# Reading the interface between a minibinder and a GNAT acetyltransferase

The target is a bacterial GNAT family N-acetyltransferase: MSRIIDYTDAHASDFKRINVEWLEKYQLLESHDIQMLDDPRGTIINTGGVIYLAEDNGAIIGSAALIHEHDGVYELAKMTVVPPWRGKGISKLLLEKCLDTARTLGAKKIILFSNDQLQTAIGLYEQYGFKHIHVTDSPFVTANVKMELVF

The starting binder is a helical miniprotein of 91 residues: MALSKEEQIRLIRRLIEGFEEVAEAHRRGESRESLERKGERVFERIKRESGLPERSFRRYRWFFKRLFRPNPANLKYFLGFLRLELANLLQ

The predicted pose of the binder on its target:
């Protein structure tokens, strides 16, 4: 049975692997992703964010992160479930955990950047109330979708 | 309007040089406020000297602010980002 767990430093290689796999597959991997995935503790956790993992029988099969931007604004990023585990509601569990955490942290809103190749993920975000907003002057070369959820 | 590869290399090398100076100031104990101003001045100096439009700097300003504001020690990650960008262009 799959469950959502907190990131620990022992998970660093698994967290990197599962995210590099999909980012490379869709040609979305950028230099900032490499910096983040090489040191999730320093770049996400120690800056006020959180990382959740999906775990099944000791295997790490999914992730989602909240990255603190500023003053109550968080970015949802690094959302993935490895292919054999898709279609089982795991992305929903990861997203729900991130939303609950954002509420506990007092977040004003969550933003995300995505790509229109990732329609299943975009559909999930729409189901949870995220609204499309203009992608103007995106800092990410590969992002052509931007969404937000205001609390 | 995209910069040529050579223009991008020159821009990134100038950014690396400037932000190495900001990182040195951080190691010497300068305040967060002083370091943020120094970082902004690096962008402004290069923009003035190069004649490049603001859109050429927006991405780098965004990553600087995102990494620096939570913790000035994250300047090392911003420099890492710039160095990876440069390495990719030199390939």
């Amino acid at each position: 049975m799959s469950r959502i767990i907190d990131y620990t430093d022992a998970h660093a290689s698994d967290f990197k692997r599962i995210n590099v796999e999909w980012l490379e597959k869709y040609q979305l991997l950028e230099s900032h992703d490499i910096q983040m995935l090489d040191d999730p503790r320093g770049t996400i956790i120690n800056t006020g964010g959180v990382i959740y993992l999906a775990e099944d029988n000791g295997a790490i099969i999914g992730s989602a992160a909240l990255i603190h931007e500023h003053d109550g604004v968080y970015e949802l990023a690094k959302m993935t479930v490895v292919p054999p585990w898709r279609g089982k509601g795991i992305s929903k569990l990861l997203l729900e955990k991130c939303l609950d955490t954002a509420r506990t942290l007092g977040a004003k809103k969550i933003i995300l950047f995505s790509n229109d190749q990732l329609q299943t993920a975009i559909g999930l975000y729409e189901q949870y109330g995220f609204k499309h907003i203009h992608v103007t002057d995106s800092p990410f070369v590969t992002a052509n979708v931007k969404m937000e959820l205001v609390f | 309007m995209a910069l040529s590869k050579e223009e991008q290399i020159r821009l990134i090398r100038r950014l690396i040089e400037g932000f190495e100076e900001v990182a040195e100031a951080h190691r010497r104990g300068e305040s967060r406020e002083s370091l943020e101003r120094k970082g902004e001045r690096v962008f402004e100096r290069i923009k003035r000297e190069s004649g490049l439009p603001e859109r050429s700097f927006r991405r780098y300003r965004w990553f600087f602010k995102r990494l620096f504001r939570p913790n000035p020690a994250n300047l090392k990650y911003f420099l890492g980002f710039l160095r990876l960008e440069l390495a990719n262009l030199l390939q």

The site includes a largely helical stretch of the target from E30 to T47, strands bearing the acidic E69 and E75, and a loop containing D137, P139 and F140. The binder's third helix meets the strands and loop, while its fourth lies against the helical stretch. All structures and effects on binding here are computational predictions, not measurements. Each design is made from the best one so far, called the incumbent, and compared with it.

## The end of the fourth helix

Problem: True or false: N88D is predicted to cost the binder some of its binding.

Solution: False; predicted binding is retained. Asparagine at this position only grazes target S31, and so does the similarly sized aspartate, whose charge finds no new partner. The starting design remains the incumbent.

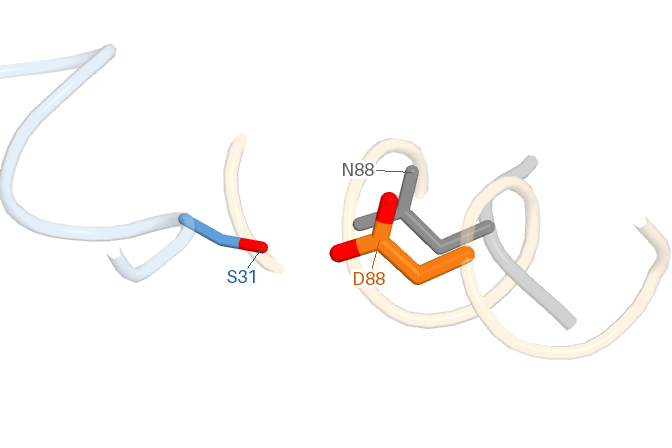
N88D beside target S31, with the old side chain gray, the new one orange and target residues blue. Each close-up shows one of several predicted models, with close polar atoms joined by dashes; a bond that most other predictions lack is treated as absent in the text.

## The third helix and the loop after it

Problem: State how R66K alters the modelled interaction with the target.

Solution: The predicted interaction is greatly diminished. Binder R66 rests against target I67 and forms salt bridges with E69 and E75; with lysine, the binder cannot be placed reliably. Positive charge alone seems insufficient, perhaps because arginine's broad guanidinium group can span two carboxylates more readily than a single amine can.

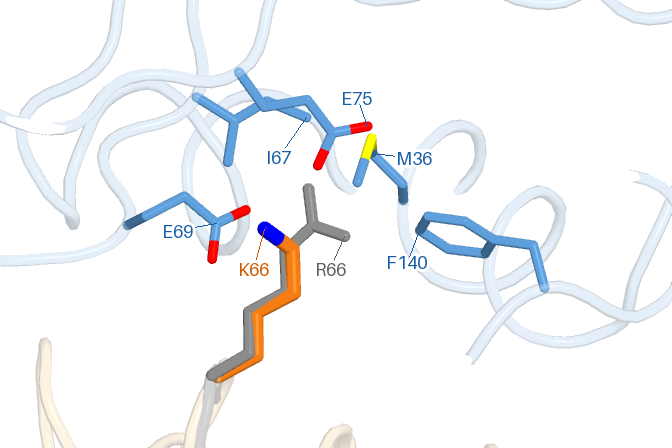
R66K overlaid on the incumbent's pose, near target I67, E69 and E75.

Problem: With R58Y+R59L+W62N+R66V, is binding tightened or loosened?

Solution: Much loosened, by the look of the prediction. In the incumbent, the three arginines pair with target D137, E30, E69 and E75, while binder W62 lies against target E69, P139 and F140. The replacements strip away these charges and the large ring, and no dependable arrangement emerges. The loss cannot be assigned to any one of them.

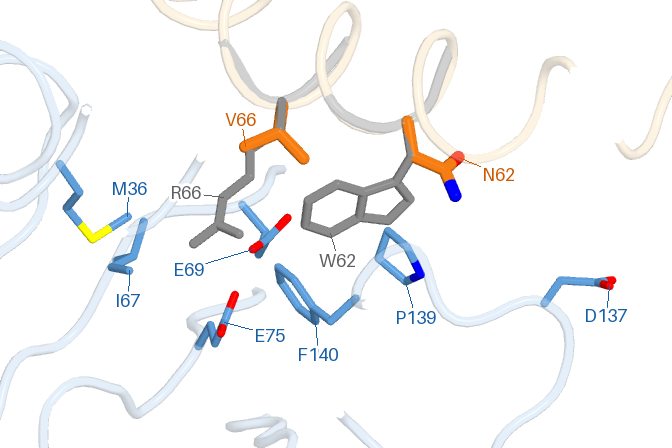
R66V and W62N overlaid on the incumbent's pose, with target E69, E75, P139 and F140.

Problem: Following R58N+P70H, how does the binder compare with the incumbent?

Solution: It is predicted to bind better. In the binder's loop, histidine keeps proline's contact with target T47 and also reaches target H68, hydrogen bonding to its backbone, which proline's side chain cannot do. Binder R69 gains contact with target H70, while binder N58 gives up the salt bridge to target D137. The new contacts may outweigh that loss, but neither replacement is tested alone. Both carry forward.

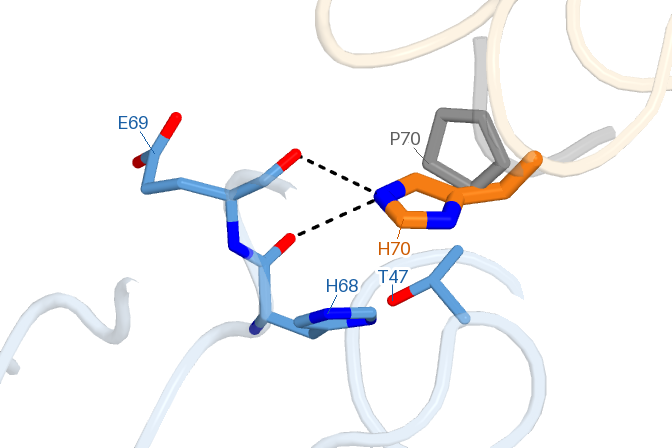
P70H with target T47, H68 and E69.

## Across the third and fourth helices

Problem: True or false: F63L+R66M+L84D+E85D would be expected to sacrifice some binding.

Solution: True; much of the predicted binding is lost, and the binder's placement becomes uncertain. Binder F63 had nestled against target H32, P139 and F140, and binder L84 against target S31, I34 and Q35. This design shrinks the first, charges the second, removes the R66 salt bridges and shortens a hydrogen bond partner of target S31. Any of these could contribute.

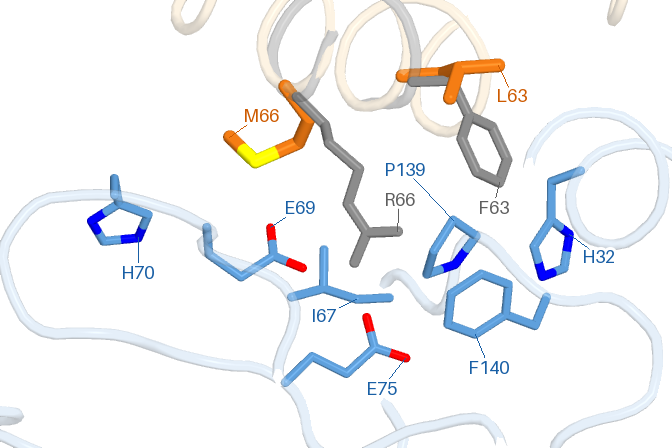
R66M and F63L overlaid on the incumbent's pose, with target H32, E69, E75 and F140.

Problem: State how F63D+R66V+Y77L+L84G alters the interaction.

Solution: The computed interaction is sharply diminished, with no trustworthy pose to inspect. Both helices lose contact-making groups: the ring at 63, the charge at 66, the side chain at 84, and the tyrosine at 77 that hydrogen bonds to target D39. Their separate costs are unknown.

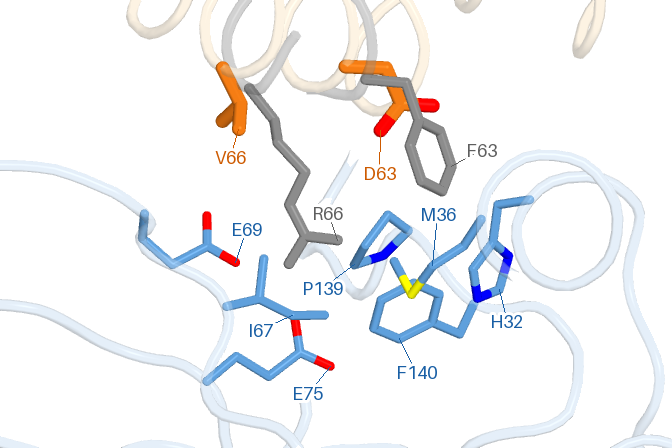
R66V and F63D overlaid on the incumbent's pose, with target H32, E69, E75 and P139.

Problem: Does L67F tighten or loosen binding?

Solution: It tightens predicted binding considerably. Leucine at this third-helix position has no lasting contact with the target, whereas phenylalanine reaches target Q35 and T43. Binder R69 also gains a salt bridge with target E69. The larger, flat ring plausibly fills space that leucine leaves open. L67F joins the incumbent.

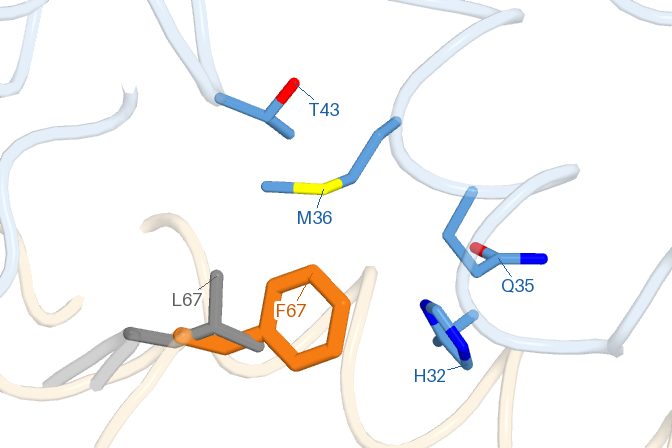
L67F among target H32, Q35, M36 and T43.

Problem: Following N58D, how does binding compare with the incumbent's?

Solution: The two are predicted to bind comparably. Asparagine only brushes target D137, and aspartate has no consistent partner, suggesting that neither contributes much. Elsewhere, binder N74 loses its hydrogen bond to the backbone of target G42 without evident cost. The incumbent keeps N58.

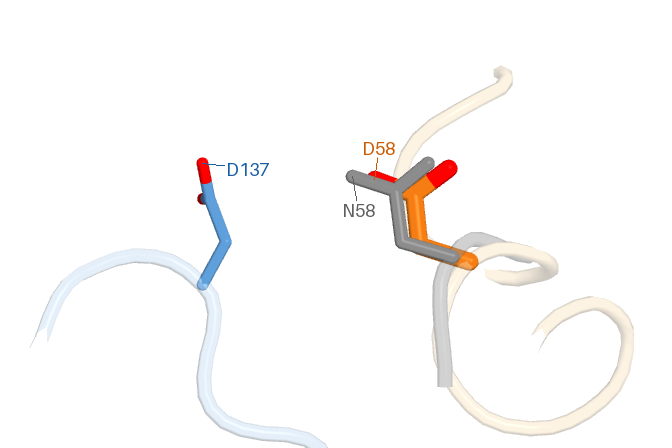
N58D with target D137.

Problem: True or false: Y77E would reduce the modelled binding.

Solution: True; modelled binding falls steeply, and no reliable pose remains. Binder Y77, on the fourth helix, lies against target D39 and T43 and hydrogen bonds to D39. Glutamate lacks the ring and would bring a negative charge toward that aspartate, so lost packing and repulsion are both plausible causes.

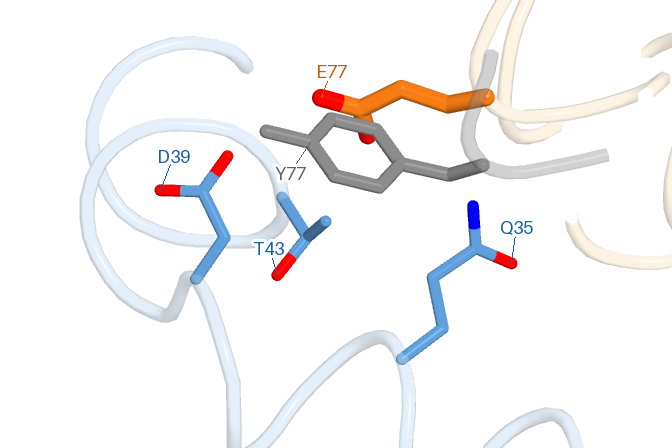
Y77E with target Q35, D39 and T43.

Problem: State how F63S+R66Y changes the interaction.

Solution: It is greatly diminished in the prediction. Serine only skims target H32 and P139, where phenylalanine had packed. Tyrosine lies against target H32, M36 and E69 but cannot form arginine's salt bridges. Binder W62 also trades target F140 for D137 and S138, and binder R69 and N74 each lose a contact. The new packing apparently fails to replace the old interactions.

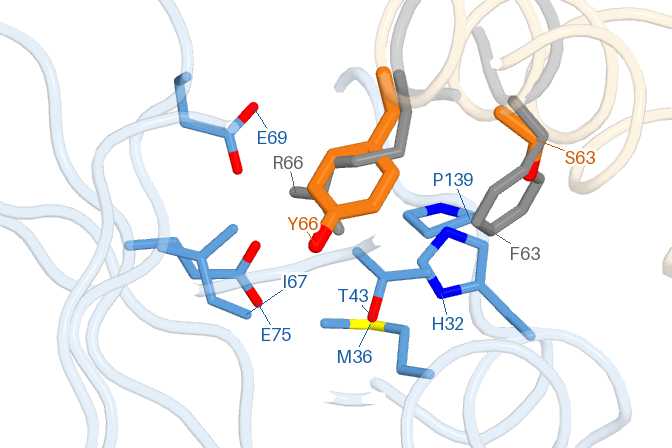
R66Y and F63S with target H32, M36, E69, E75 and P139.

## The rim and the supporting helices

Problem: With K5R+E17A+S56D+N74G, is binding tightened or loosened?

Solution: Tightened, going by the prediction. Binder positions 5 and 17 in the first helix and 56 in the third make no sustained target contact before or after. In the fourth helix, glycine at 74 loses the hydrogen bond to the backbone of target G42, while binder Y77 settles against that residue. Glycine may make room for the ring, but the contacts do not establish the cause. All four replacements carry forward.

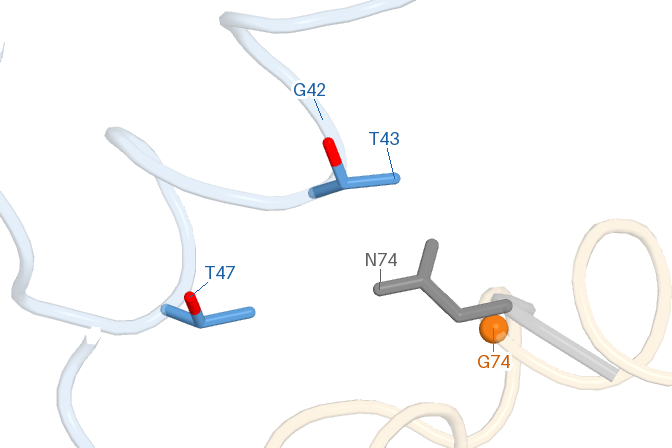
N74G with target G42, T43 and T47.

## The central contacts

Problem: Following R66M+F67W+Y77I+L84F, how does the binder compare with the incumbent?

Solution: It is expected to bind far worse, and its position on the target is unresolved. The design removes the groups that pair with target E69, E75 and D39, and adds bulk beside target Q35, S31 and I34. Lost polar bonds and crowding could both matter; this combination cannot separate them.

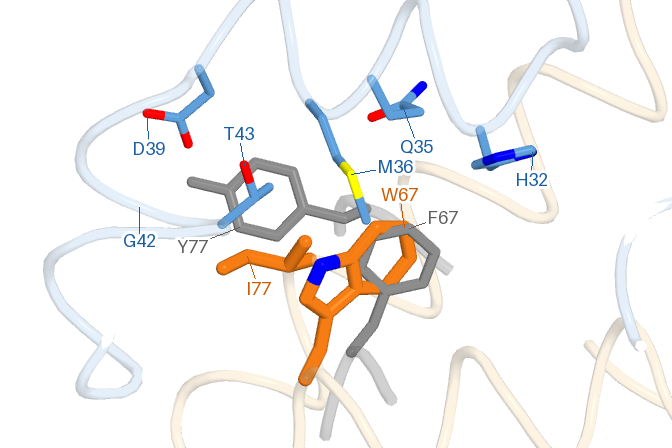
Y77I and F67W with target Q35, D39, G42 and T43.

## Behind the contact face

Problem: True or false: I12V+R32H+R41E+D56H is predicted to cost some binding.

Solution: False; computed binding holds about level. These binder positions, spread over the first three helices, have no persistent contact with the target in either form. Binder R69 loses some packing against target E69, with no clear consequence. The incumbent stays.

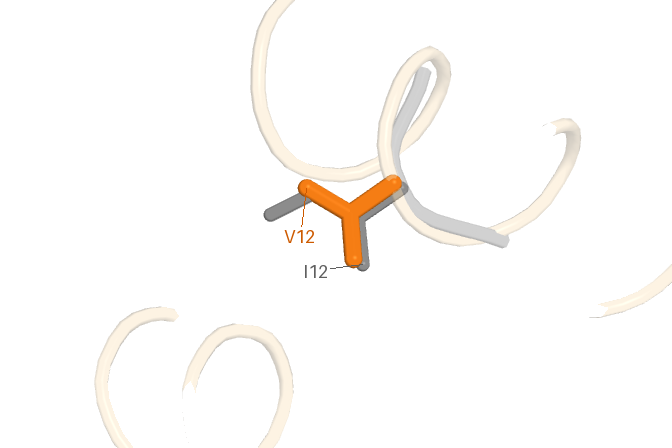
I12V, with no target residue near enough to draw.

## Facing the target's strands and helical stretch

Problem: State how R69E+E85D alters the interaction.

Solution: The modelled interaction is diminished. Binder R69 had formed a salt bridge with target E69, bonded to its backbone and leaned on target H70; glutamate hardly touches either residue. Binder D85 still hydrogen bonds to target S31, and binder F67 gains contact with target M36. The charge reversal is therefore the likelier cause, though it is not isolated.

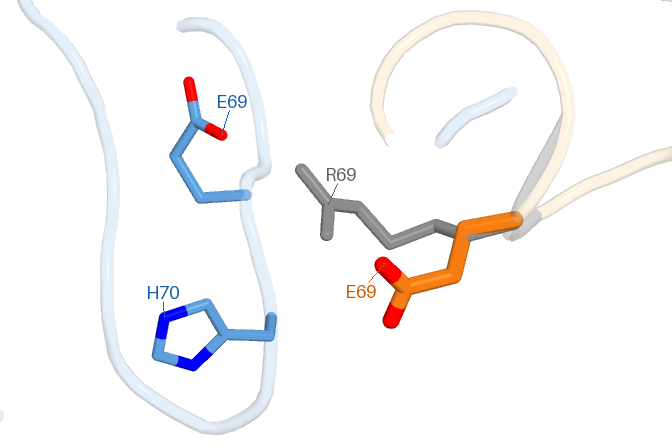
Binder replacement R69E with target E69 and H70.

Problem: With R66M alone, is binding tightened or loosened?

Solution: Loosened, according to the prediction. Methionine finds a nonpolar partner in target M36 but forfeits the salt bridges to E69 and E75, again suggesting that arginine's head group matters. The loss is milder than with R66K, but the incumbents differ, so this does not rank methionine above lysine.

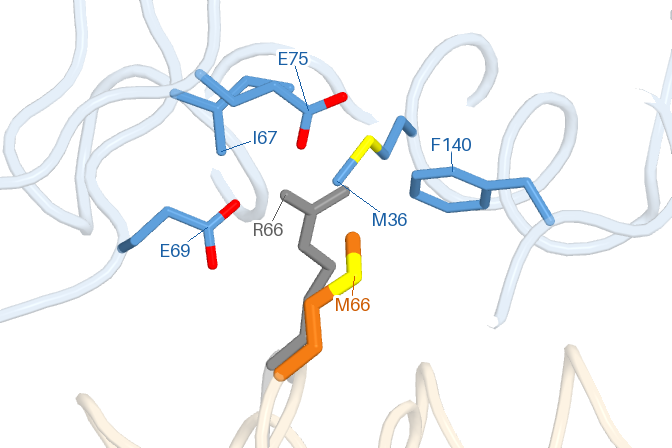
R66M with target M36, E69 and E75.

Problem: Following R66A+F67I, how does binding compare with the incumbent's?

Solution: Predicted binding is far worse, and the complex has no convincing arrangement. Alanine cannot reach the target's glutamates, and branched isoleucine lacks the ring that meets target Q35. Losing these neighbouring supports together probably undermines the third helix's hold.

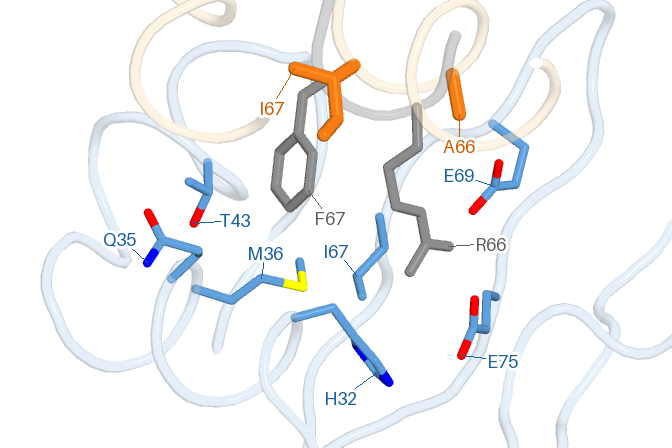
R66A and F67I overlaid on the incumbent's pose, with target Q35, E69 and E75.

Problem: True or false: F67Q would be expected to cost the binder some of its hold.

Solution: True; the predicted loss is large. Glutamine makes only glancing contact with target Q35, and new contacts between binder Y77 and Q35 do not compensate. Since both leucine and glutamine fare much worse than phenylalanine, a broad aromatic face seems to be what suits this position.

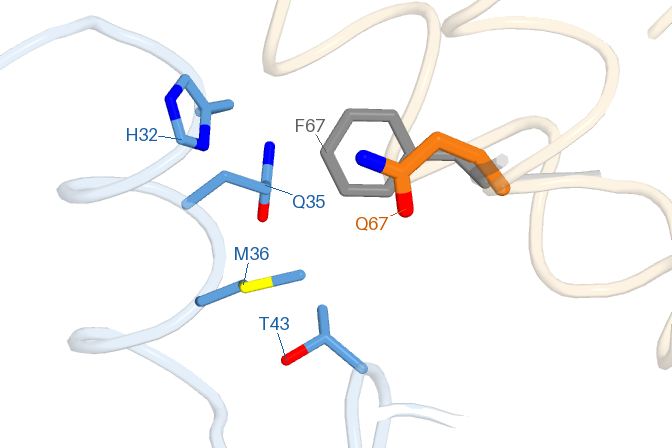
F67Q among target H32, Q35, M36 and T43.

Problem: State how R5K+H70P alters the interaction.

Solution: It leaves the predicted interaction essentially unaltered. Both replacements restore starting residues, and binder position 5 still has no steady partner. Proline keeps contact with target T47 but loses histidine's packing on target H68 and its hydrogen bonds to the backbones of H68 and E69. Binder R69 also loses its salt bridge. The contacts do not explain why this costs so little, and the result cautions against crediting histidine alone for the earlier gain. The incumbent stays.

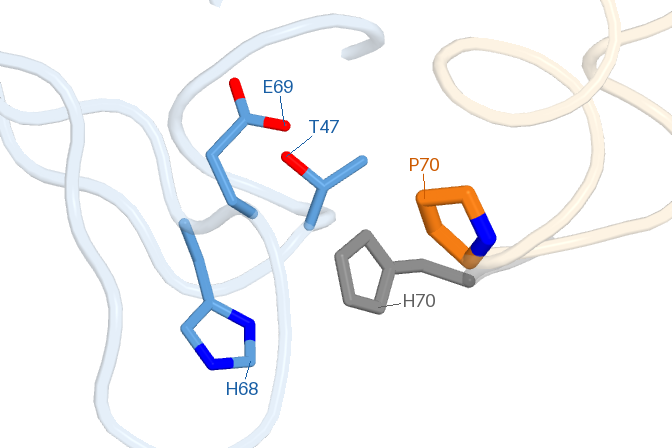
Binder replacement H70P with target T47, H68 and E69.

## The whole interface

The best design carries K5R+E17A+S56D+R58N+L67F+P70H+N74G. It is predicted to bind far better than the starting design, with a confidently modelled interface.

Its sequence is: MALSREEQIRLIRRLIAGFEEVAEAHRRGESRESLERKGERVFERIKRESGLPERDFNRYRWFFKRFFRHNPAGLKYFLGFLRLELANLLQ

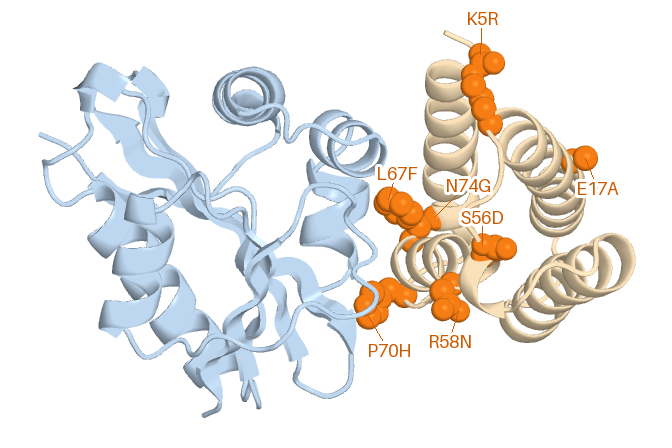
The final complex, with the target pale blue, the binder pale orange and side chains that differ from the start as orange spheres.

The predictions most clearly favor three binder residues: arginine at 66 to bridge target E69 and E75, phenylalanine at 67 to cover target Q35, and tyrosine at 77 to hydrogen bond to target D39 while lying against G42 and T43. Each is supported by a replacement made on its own.

Combined replacements and modelled contacts give less direct support to the rest. They favor aromatic binder residues W62 and F63 against target P139 and F140, and arginines at binder positions 59 and 69 facing target E30 and E69. On the fourth helix, nonpolar F81 and L84 and hydrogen-bonding E85 meet the target around S31, although F81 is never varied. The binder's loop accepts histidine or proline at 70, and positions 58 and 88 accept asparagine or aspartate.

The predictions argue against acidic side chains facing the target's acids at 77 and probably 69, against trading the interface rings for smaller or polar groups, and against replacing R66, even with positively charged lysine.